# Edge strand, helix and N-terminal loop: what a minibinder needs on an SCP domain surface

## The target surface and the starting design

The binder covers a patch made of two neighboring parts of the target: a helical face, with polar, charged and greasy side chains mixed together, and an exposed strand, whose backbone can pair with a strand of the binder. Loops border the patch. The target is an SCP domain-containing protein from Mucilaginibacter, and the binder is a 64-residue minibinder. All structures and binding outcomes here are computational predictions, not measurements.

Target sequence: MNPYLLLLTFVLTVGKPKQHLALPHSVHMQAQQVDTSKLAILNLEKNLAGRYFDEDAKPVVLTPDEIEKANLLISEAISQYNADSEKIYKQNLANTKKYPGSVAYDPKIKSPSGYYKQIVAATNAKGEKEVWVNCFCKLDDWRPDNDKSYWRKNIVRVMDGGSCYFNLKINLTTETIIWFKVNGVS

Starting design: VVVDDDDYVAVTVDVDDPDFVEKYNDLFDLLPYLPGSFSFDYFDKNGKLYTEFRFPKESLRRLR

Predicted structure:
């Protein structure tokens, strides 16, 4: 008889509701250290004052741990969206059955680790840290020149492009998603 | 460049609406005929999923 098997069985039966025994950090985050090759931190005052933050928001610098917390919350938001987007995808599939050979638009965010992220951080009037996160799967389609570094200094704003483009607002202090938006079609 | 919402008509569809499929299809089918139109999906702080369509006011006037 394996005593460790009995202990594992007890743990599974006692504390299983939301956890599903997935350890968020050990499953995913050890390979997801902060990597600036696909991450840009942008200044609040230049790019976003008044659009995504209240007028009285103040710029703030995020620690590496706060960036990691943001990445965890982004992952949760993507998972929630992907699970909920199935209703939209089923409708897109029904529309394409009338036209043999056509491809349904799939609103899921696939391969999120390959996305570029722009982060703007500020404190609100309550002193809470909030971030706006802007994500895109590719760099070069909207640039008029070959400037591969444009996204590091300037907000990438695309109105279509489907799930290649999404953005969200997070309250890091309360660990909540304020809103999450995925681009559609045009 | 910031898109000005005053230039668009916005139509929001709740994904849990009993008529979602019909409303979504009617709006989706307009996109190719109204240049500058686009859609997006979003959820709010309560986790409610929506699809919103935006149609340029100029394109709507030309459709008449």
């Amino acid at each position: 008889m394996n005593p460790y098997l009995l202990l594992l069985t007890f743990v599974l039966t006692v504390g299983k509701p939301k956890q599903h025994l997935a350890l968020p950090h050990s499953v995913h985050m050890q390979a997801q250290q902060v990597d600036t090759s696909k991450l840009a931190i942008l200044n609040l005052e230049k790019n976003l004052a008044g659009r995504y933050f209240d007028e009285d928001a103040k710029p703030v610098v995020l620690t590496p741990d706060e960036i990691e917390k943001a990445n965890l919350l982004i992952s949760e938001a993507i998972s929630q969206y992907n699970a909920d987007s199935e209703k939209i995808y089923k409708q897109n599939l029904a529309n394409t059955k009338k036209y043999p050979g056509s491809v349904a638009y799939d609103p899921k965010i696939k391969s999120p680790s390959g996305y570029y992220k722009q982060i703007v951080a500020a404190t609100n009037a309550k002193g809470e840290k909030e971030v706006w996160v802007n994500c895109f799967c590719k760099l070069d389609d909207w640039r008029p020149d070959n400037d591969k570094s444009y996204w590091r200094k300037n907000i990438v704003r695309v109105m279509d492009g489907g799930s290649c483009y999404f953005n969200l607002k997070i309250n890091l202090t309360t660990e909540t998603i304020i809103w999450f938006k995925v681009n559609g079609v045009s | 460049v910031v898109v000005d919402d005053d230039d668009y008509v916005a139509v929001t569809v709740d994904v849990d609406d009993p008529d979602f499929v019909e409303k979504y299809n009617d709006l989706f089918d307009l996109l190719p005929y109204l240049p500058g139109s686009f859609s997006f999906d979003y959820f709010d702080k309560n986790g409610k999923l929506y699809t919103e369509f935006r149609f340029p006011k100029e394109s709507l006037r030309r459709l008449r």

In the starting design, binder strand 2 ran along the target strand. Ser39, Asp41, Phe43 and Lys45 made backbone hydrogen bonds to the stretch from target Ile178 to Val185. Binder helix 1 used Phe20, Val21, Tyr24 and Asn25 against target Ile88, Gln91, Asn92 and Asn95. The N-terminal loop reached target Arg51 and Met159. This was the first baseline.

## Strand 2 and helix 1

The first design combined F38Y + F40L on strand 2. Phe38 had rested against target Met159 and Ser186, and Phe40 against Lys181 and Asn183. The pair was expected to be a weaker binder, so the baseline stayed. The model gave no dependable placement for this variant, so its contacts can't explain the result. Tyr38 adds a polar hydroxyl and Leu40 loses an aromatic ring, but the two effects can't be separated.

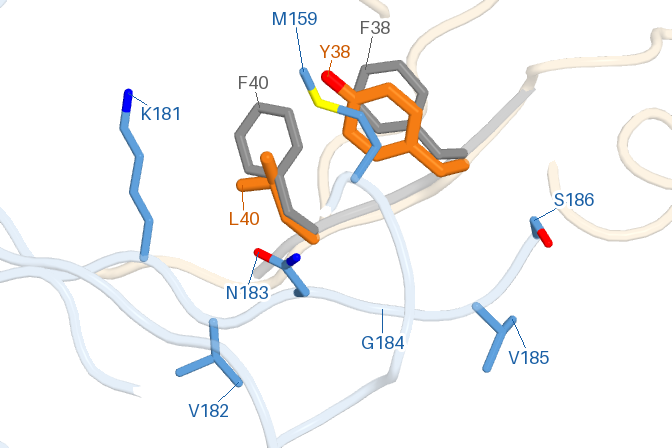
Close-up of F40L and F38Y, with the old side chains gray, the new ones orange and target residues including Met159, Lys181, Asn183 and Ser186 blue. These views use one predicted model apiece and draw its polar contacts as dashes; the text follows the consensus of the predictions, so the two can differ.

Next came V15D + V21T + F28Q. Val15 had touched target Lys87 and Ile88, Val21 had touched Gln91, and Phe28 had touched Val185. Predicted binding was far weaker, and the baseline was kept. Again there was no reliable pose. All three substitutions replaced nonpolar side chains with polar or charged ones, which probably cost greasy contact, though none can be blamed alone.

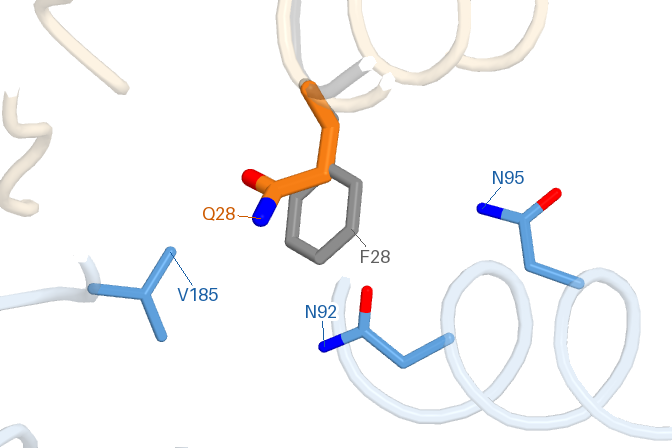
Close-up of F28Q laid onto the earlier design's pose, near target Asn92, Asn95 and Val185.

## The N-terminal loop and its neighbors

V3F was tried alone. Val3 sat in the loop before strand 1 and touched target Met159. The substitution was predicted to improve binding, and it became the new baseline. Phe3 lay against target Trp179 instead. A larger aromatic side chain can cover more of an aromatic neighbor, which is a plausible reason for the gain.

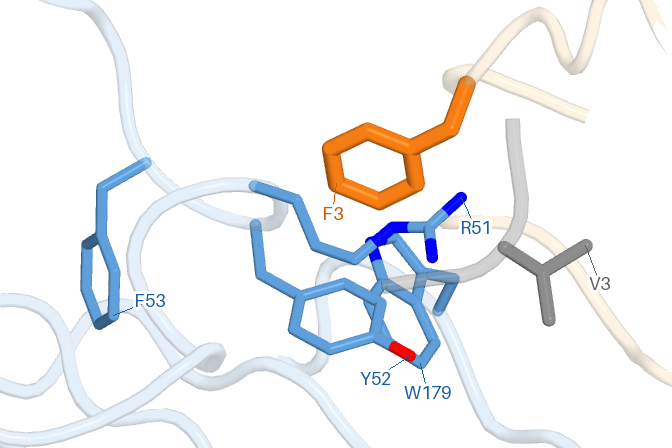
Close-up of V3F, with the old binder laid onto the new pose, near target Arg51, Tyr52, Phe53 and Trp179.

The following design paired F3G + V15A. Phe3 was on target Trp179, and Val15 was on Lys87 and Ile88. This design was expected to be a much weaker binder, and the baseline held. No trustworthy pose came with it. Both substitutions remove side-chain bulk, so lost contact is a fair guess, with the shares unknown.

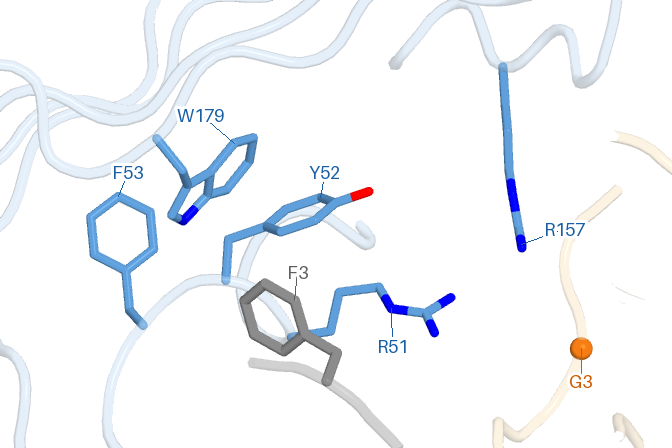
Close-up of F3G laid onto the earlier design's pose, near target Arg51, Tyr52, Phe53, Arg157 and Trp179.

F3A + F43N also changed position 3, this time together with strand 2. Phe3 still lay on target Trp179. Phe43 had filled a greasy area formed by target Ala77, Gln80, Tyr81, Ile177 and Phe180, and its backbone bonded to Phe180. The design was predicted to impair binding, and the baseline did not change. Ala3 had no lasting contact. Asn43 kept the backbone bond but lost the side-chain contacts, as might be expected of a small polar group among nonpolar neighbors.

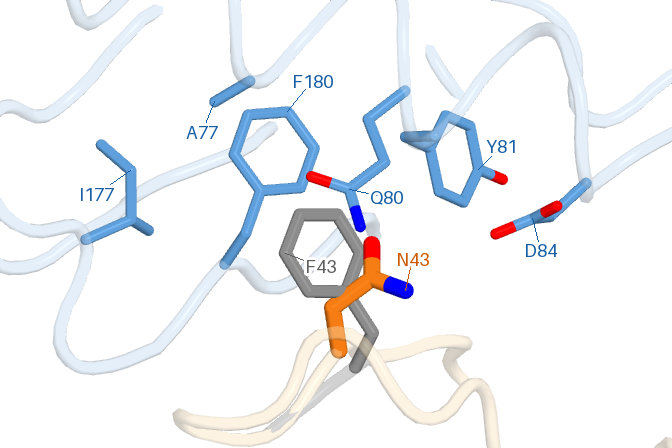
Close-up of F43N, near target Ala77, Gln80, Tyr81, Asp84, Ile177 and Phe180.

V1M + D41N followed. Val1 had no steady contact. Asp41, in the middle of strand 2, lay against target Tyr81 and Ile88 and paired through its backbone with Val182. Predicted binding was stronger, and both substitutions were carried forward. Met1 made only light contact with target Lys181. Asn41 kept its predecessor's contacts and added a hydrogen bond to Tyr81. Losing a negative charge beside nonpolar Ile88 may have helped, but Met1 arrived at the same time.

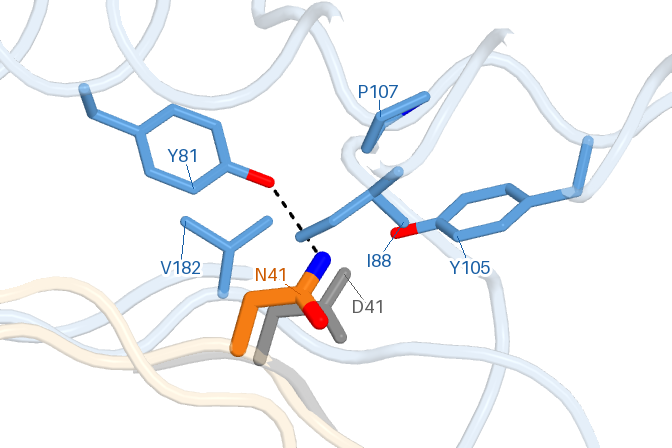
Close-up of D41N, near target Tyr81, Ile88, Tyr105, Pro107 and Val182.

V2M + G47L came next. Val2 rested against target Trp179, and Gly47, in strand 3, made a backbone hydrogen bond to Gln80. Predicted binding was about the same, so the baseline stayed. Met2 moved onto target Arg51 and Tyr52, while Leu47 gave up the bond to Gln80 for a slight touch on Asp84. Phe28 and Phe43 each lost a contact too. Gains and losses may simply have canceled.

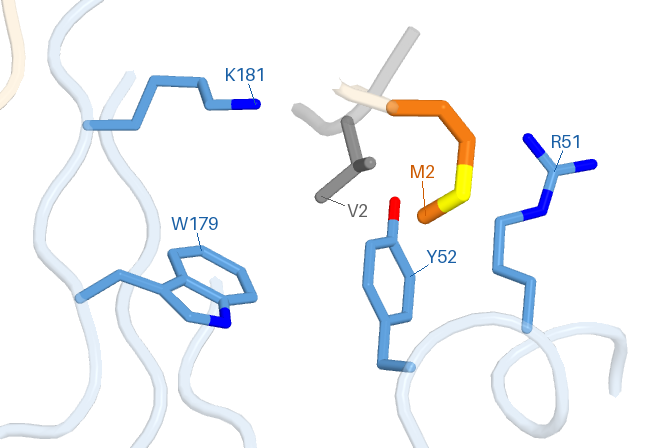
Close-up of V2M, near target Arg51, Tyr52, Trp179 and Lys181.

## The strand edge and the end of the helix

S39Y + T51F put two aromatic residues on neighboring strands. Ser39 had hydrogen-bonded to target Gly184 and Val185, and Thr51 had only grazed Ile88. The design was expected to be a far weaker binder, and the baseline remained. Phe51 did settle on target Ile88, but Tyr39 lost the bonds to Val185. The whole pose shifted, and Val15, Phe20 and Val21 lost helix contacts. The added bulk probably did not fit, though which ring caused the trouble is unclear.

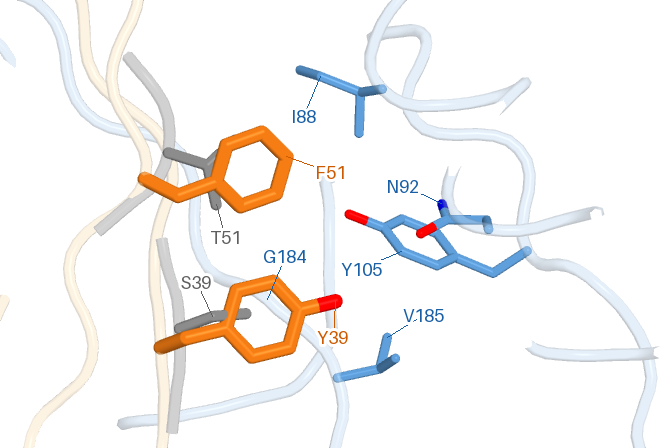
Close-up of S39Y and T51F, near target Ile88, Asn92, Tyr105, Gly184 and Val185.

F28Q + S37M + D44S returned to position 28, where Phe28 lay against target Asn95 and Val185. Ser37 and Asp44 had only slight contacts, with Val185 and Ser186 and with Ile178 and Trp179. Predicted binding was far weaker, and the baseline was unchanged. Gln28 and Met37 held nothing steadily. Ser44 gained a backbone bond to target Phe180, but the pose moved and Phe20 and Tyr24 came off Ile88. The loss of those nonpolar contacts is the likeliest cost.

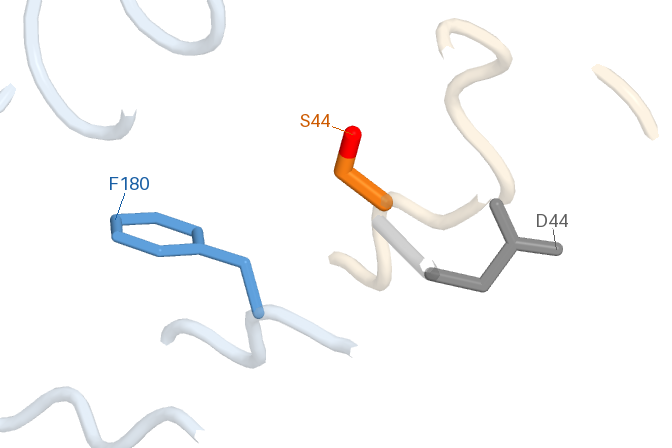
Close-up of D44S, with the old binder laid onto the new pose, near target Phe180.

F28P + F40E changed the same helix position and strand 2. Phe28 had the contacts just described, and Phe40 lay against target Lys181 and Asn183. The design was predicted to improve binding and became the baseline. Pro28 made little contact, with Asn92 only. Glu40 stayed against Lys181, where its negative charge suits the positive lysine. Binder Asp26 also gained a salt bridge with target Lys98. The contacts don't show how the two substitutions share the gain.

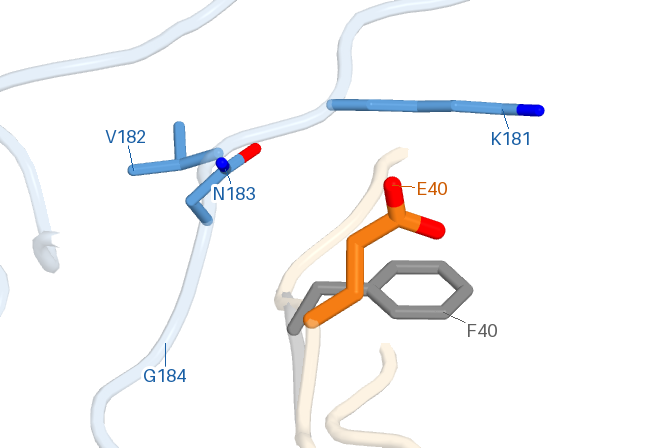
Close-up of F40E, near target Lys181, Val182, Asn183 and Gly184.

V21Q + E40V then changed the helix and that new glutamate. Val21 touched target Gln91, and Glu40 touched Lys181. The pair was expected to be a weaker binder, so the baseline stayed. Gln21 kept its contact with Gln91, while Val40 only skimmed Lys181, Val182 and Gly184. New links from Asn25 and Asp29 to Lys98 did not make up for this. Losing the charge opposite Lys181 is one possible cause.

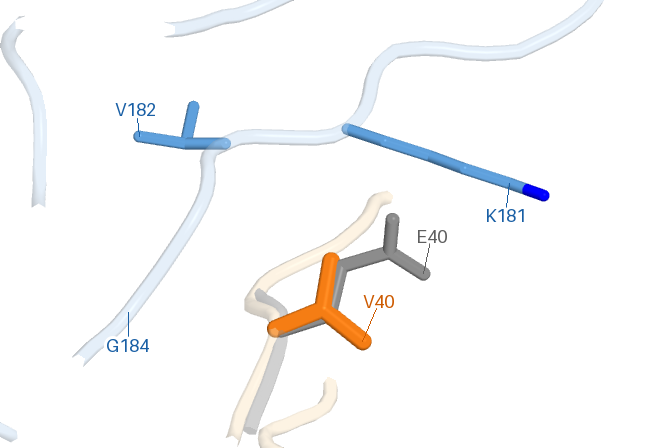
Close-up of E40V, near target Lys181, Val182 and Gly184.

## Helix 1 against the helical face

M1V + D29E + L31E combined the N-terminus with the end of helix 1. Met1 lightly touched target Arg51, Asp29 hydrogen-bonded to Tyr99, and Leu31 rested on Ser186. Predicted binding was far weaker, and the baseline was kept. With no firm pose, the cause stays open. Glu31 does swap a nonpolar side chain for a charged one, which may have contributed.

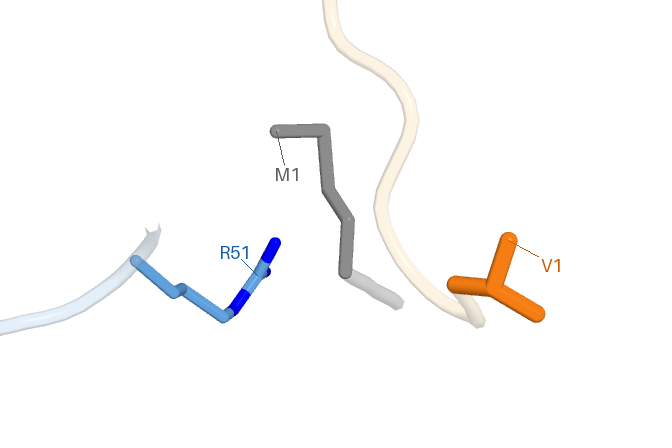
Close-up of M1V, near target Arg51.

Y24K + D29L came next. Tyr24, in the middle of helix 1, lay against target Ile88, Gln91 and Asn92 and hydrogen-bonded to Asn92, while Asp29 held Tyr99. The design was predicted to impair binding severely, and the baseline did not move. The model could not place it firmly, and the pair alone doesn't show which substitution mattered.

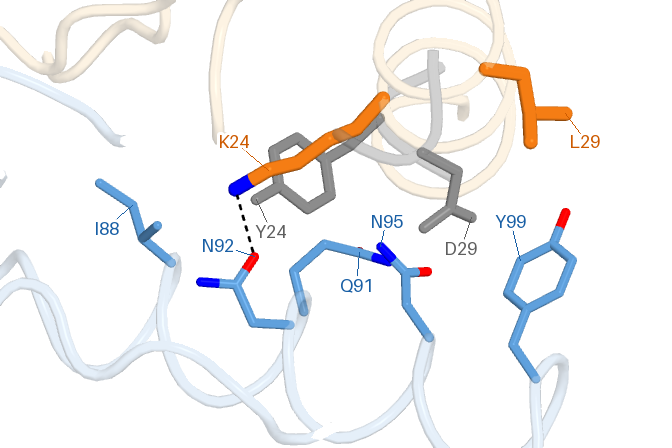
Close-up of Y24K and D29L, near target Ile88, Gln91, Asn92, Asn95 and Tyr99.

Y24K was then made alone, on the same baseline and so from the same tyrosine contacts. It too was expected to be a far weaker binder, and the baseline stood. This isolates the lysine as enough to cause a large predicted loss, while the effect of D29L remains unknown. No dependable pose was available, but lysine has no aromatic ring to replace tyrosine's broad contact, which is the likely reason.

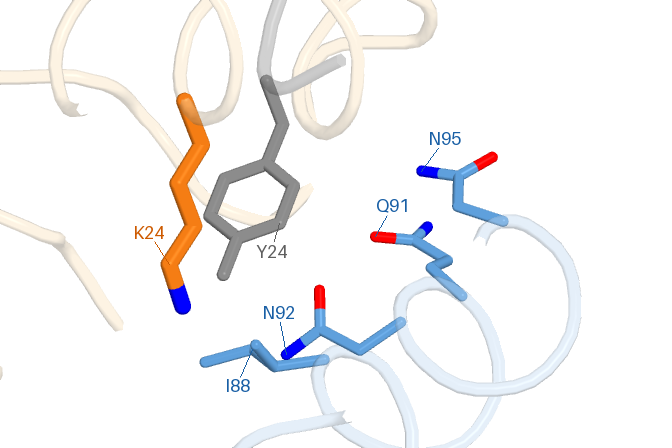
Close-up of Y24K alone, near target Ile88, Gln91, Asn92 and Asn95.

## The N-terminus, strand 2 and strand 3

M1F + N41H + Y42L spanned the loop and strand 2. Met1 grazed target Arg51, Asn41 bonded to Tyr81 and Val182, and Tyr42 lay against Lys181. Predicted binding was essentially unchanged, so the baseline stayed. Phe1 gained contacts with target Arg157, Val158 and Met159, and His41 exchanged its bond to Tyr81 for one to Tyr105. Leu42 stayed on Lys181. Phe20, Val21 and Tyr24 each lost a helix contact, which may have offset the gains.

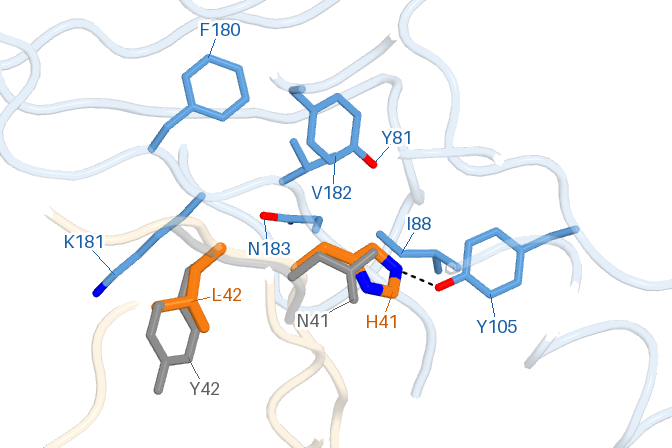
Close-up of N41H and Y42L, near target Tyr81, Ile88, Tyr105, Lys181 and Val182.

A10P + F43L + T51V joined three strand positions. Ala10 touched nothing on the target, Phe43 lay against Gln80, Tyr81, Asp84 and Phe180, and Thr51 only brushed Ile88. The design was predicted to improve binding and became the baseline. Pro10 still had no contact. Leu43 kept all but Asp84, along with its backbone bond to Phe180, and Val51 settled on Ile88. A nonpolar side chain suits that isoleucine, but the gain belongs to the trio.

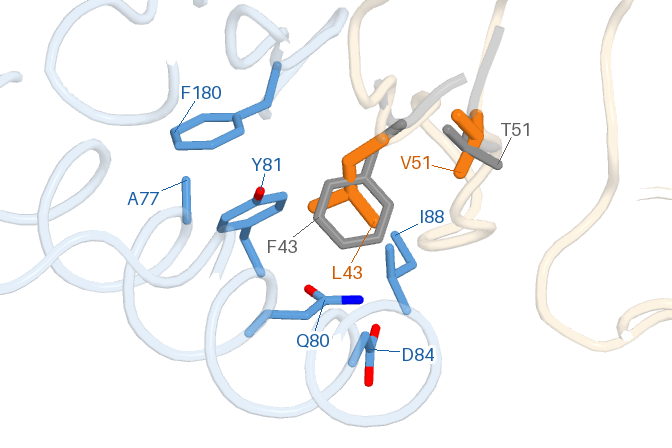
Close-up of F43L and T51V, near target Gln80, Tyr81, Asp84, Ile88 and Phe180.

## The complete interface

That last design was the overall best, and it is predicted to bind far more strongly than the starting design. Its modelled interface is confident.

Best design: MVFDDDDYVPVTVDVDDPDFVEKYNDLPDLLPYLPGSFSENYLDKNGKLYVEFRFPKESLRRLR

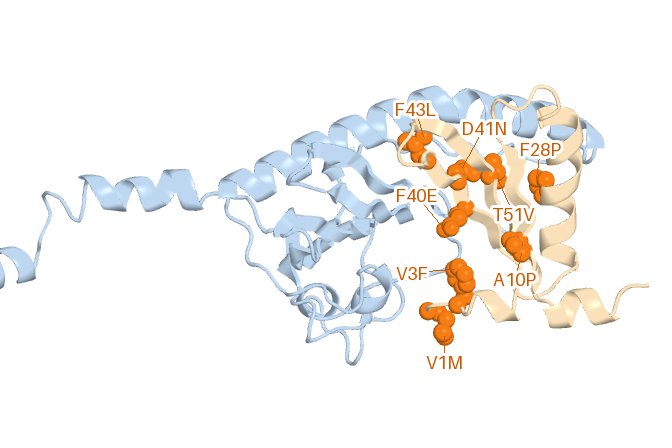
The whole final complex, with the target pale blue, the binder pale orange and the side chains that differ from the start shown as orange spheres.

## What this target wants from a binder

The predictions favor a binder strand paired with the target strand through residues 39, 41, 43 and 45. Position 43 should be nonpolar: leucine served in the best design, while asparagine appeared in a losing pair. Asparagine looks suitable at position 41, next to target Tyr81, though it arrived with Met1. At position 40, glutamate facing Lys181 came with a gain and its replacement by valine with a loss, though each time alongside another substitution.

On helix 1, Tyr24 is the clearest requirement, since lysine there was costly by itself. Val21 and nearby Val15 are best left as valine, though their replacements were never tested alone. Asp26 and Asp29 offer negative charge to target Lys98. Proline at 28 was accepted in a winning pair, whereas glutamine there appeared only in losing combinations.

In the N-terminal loop, phenylalanine at 3 is favored over valine on its own evidence, and glycine and alanine fared poorly in company. On strand 3, a modest nonpolar residue such as Val51 fits against Ile88. It seems wise to avoid polar replacements in the greasy contacts, and to be wary of large aromatics at 39 and 51, which as a pair came with a displaced pose.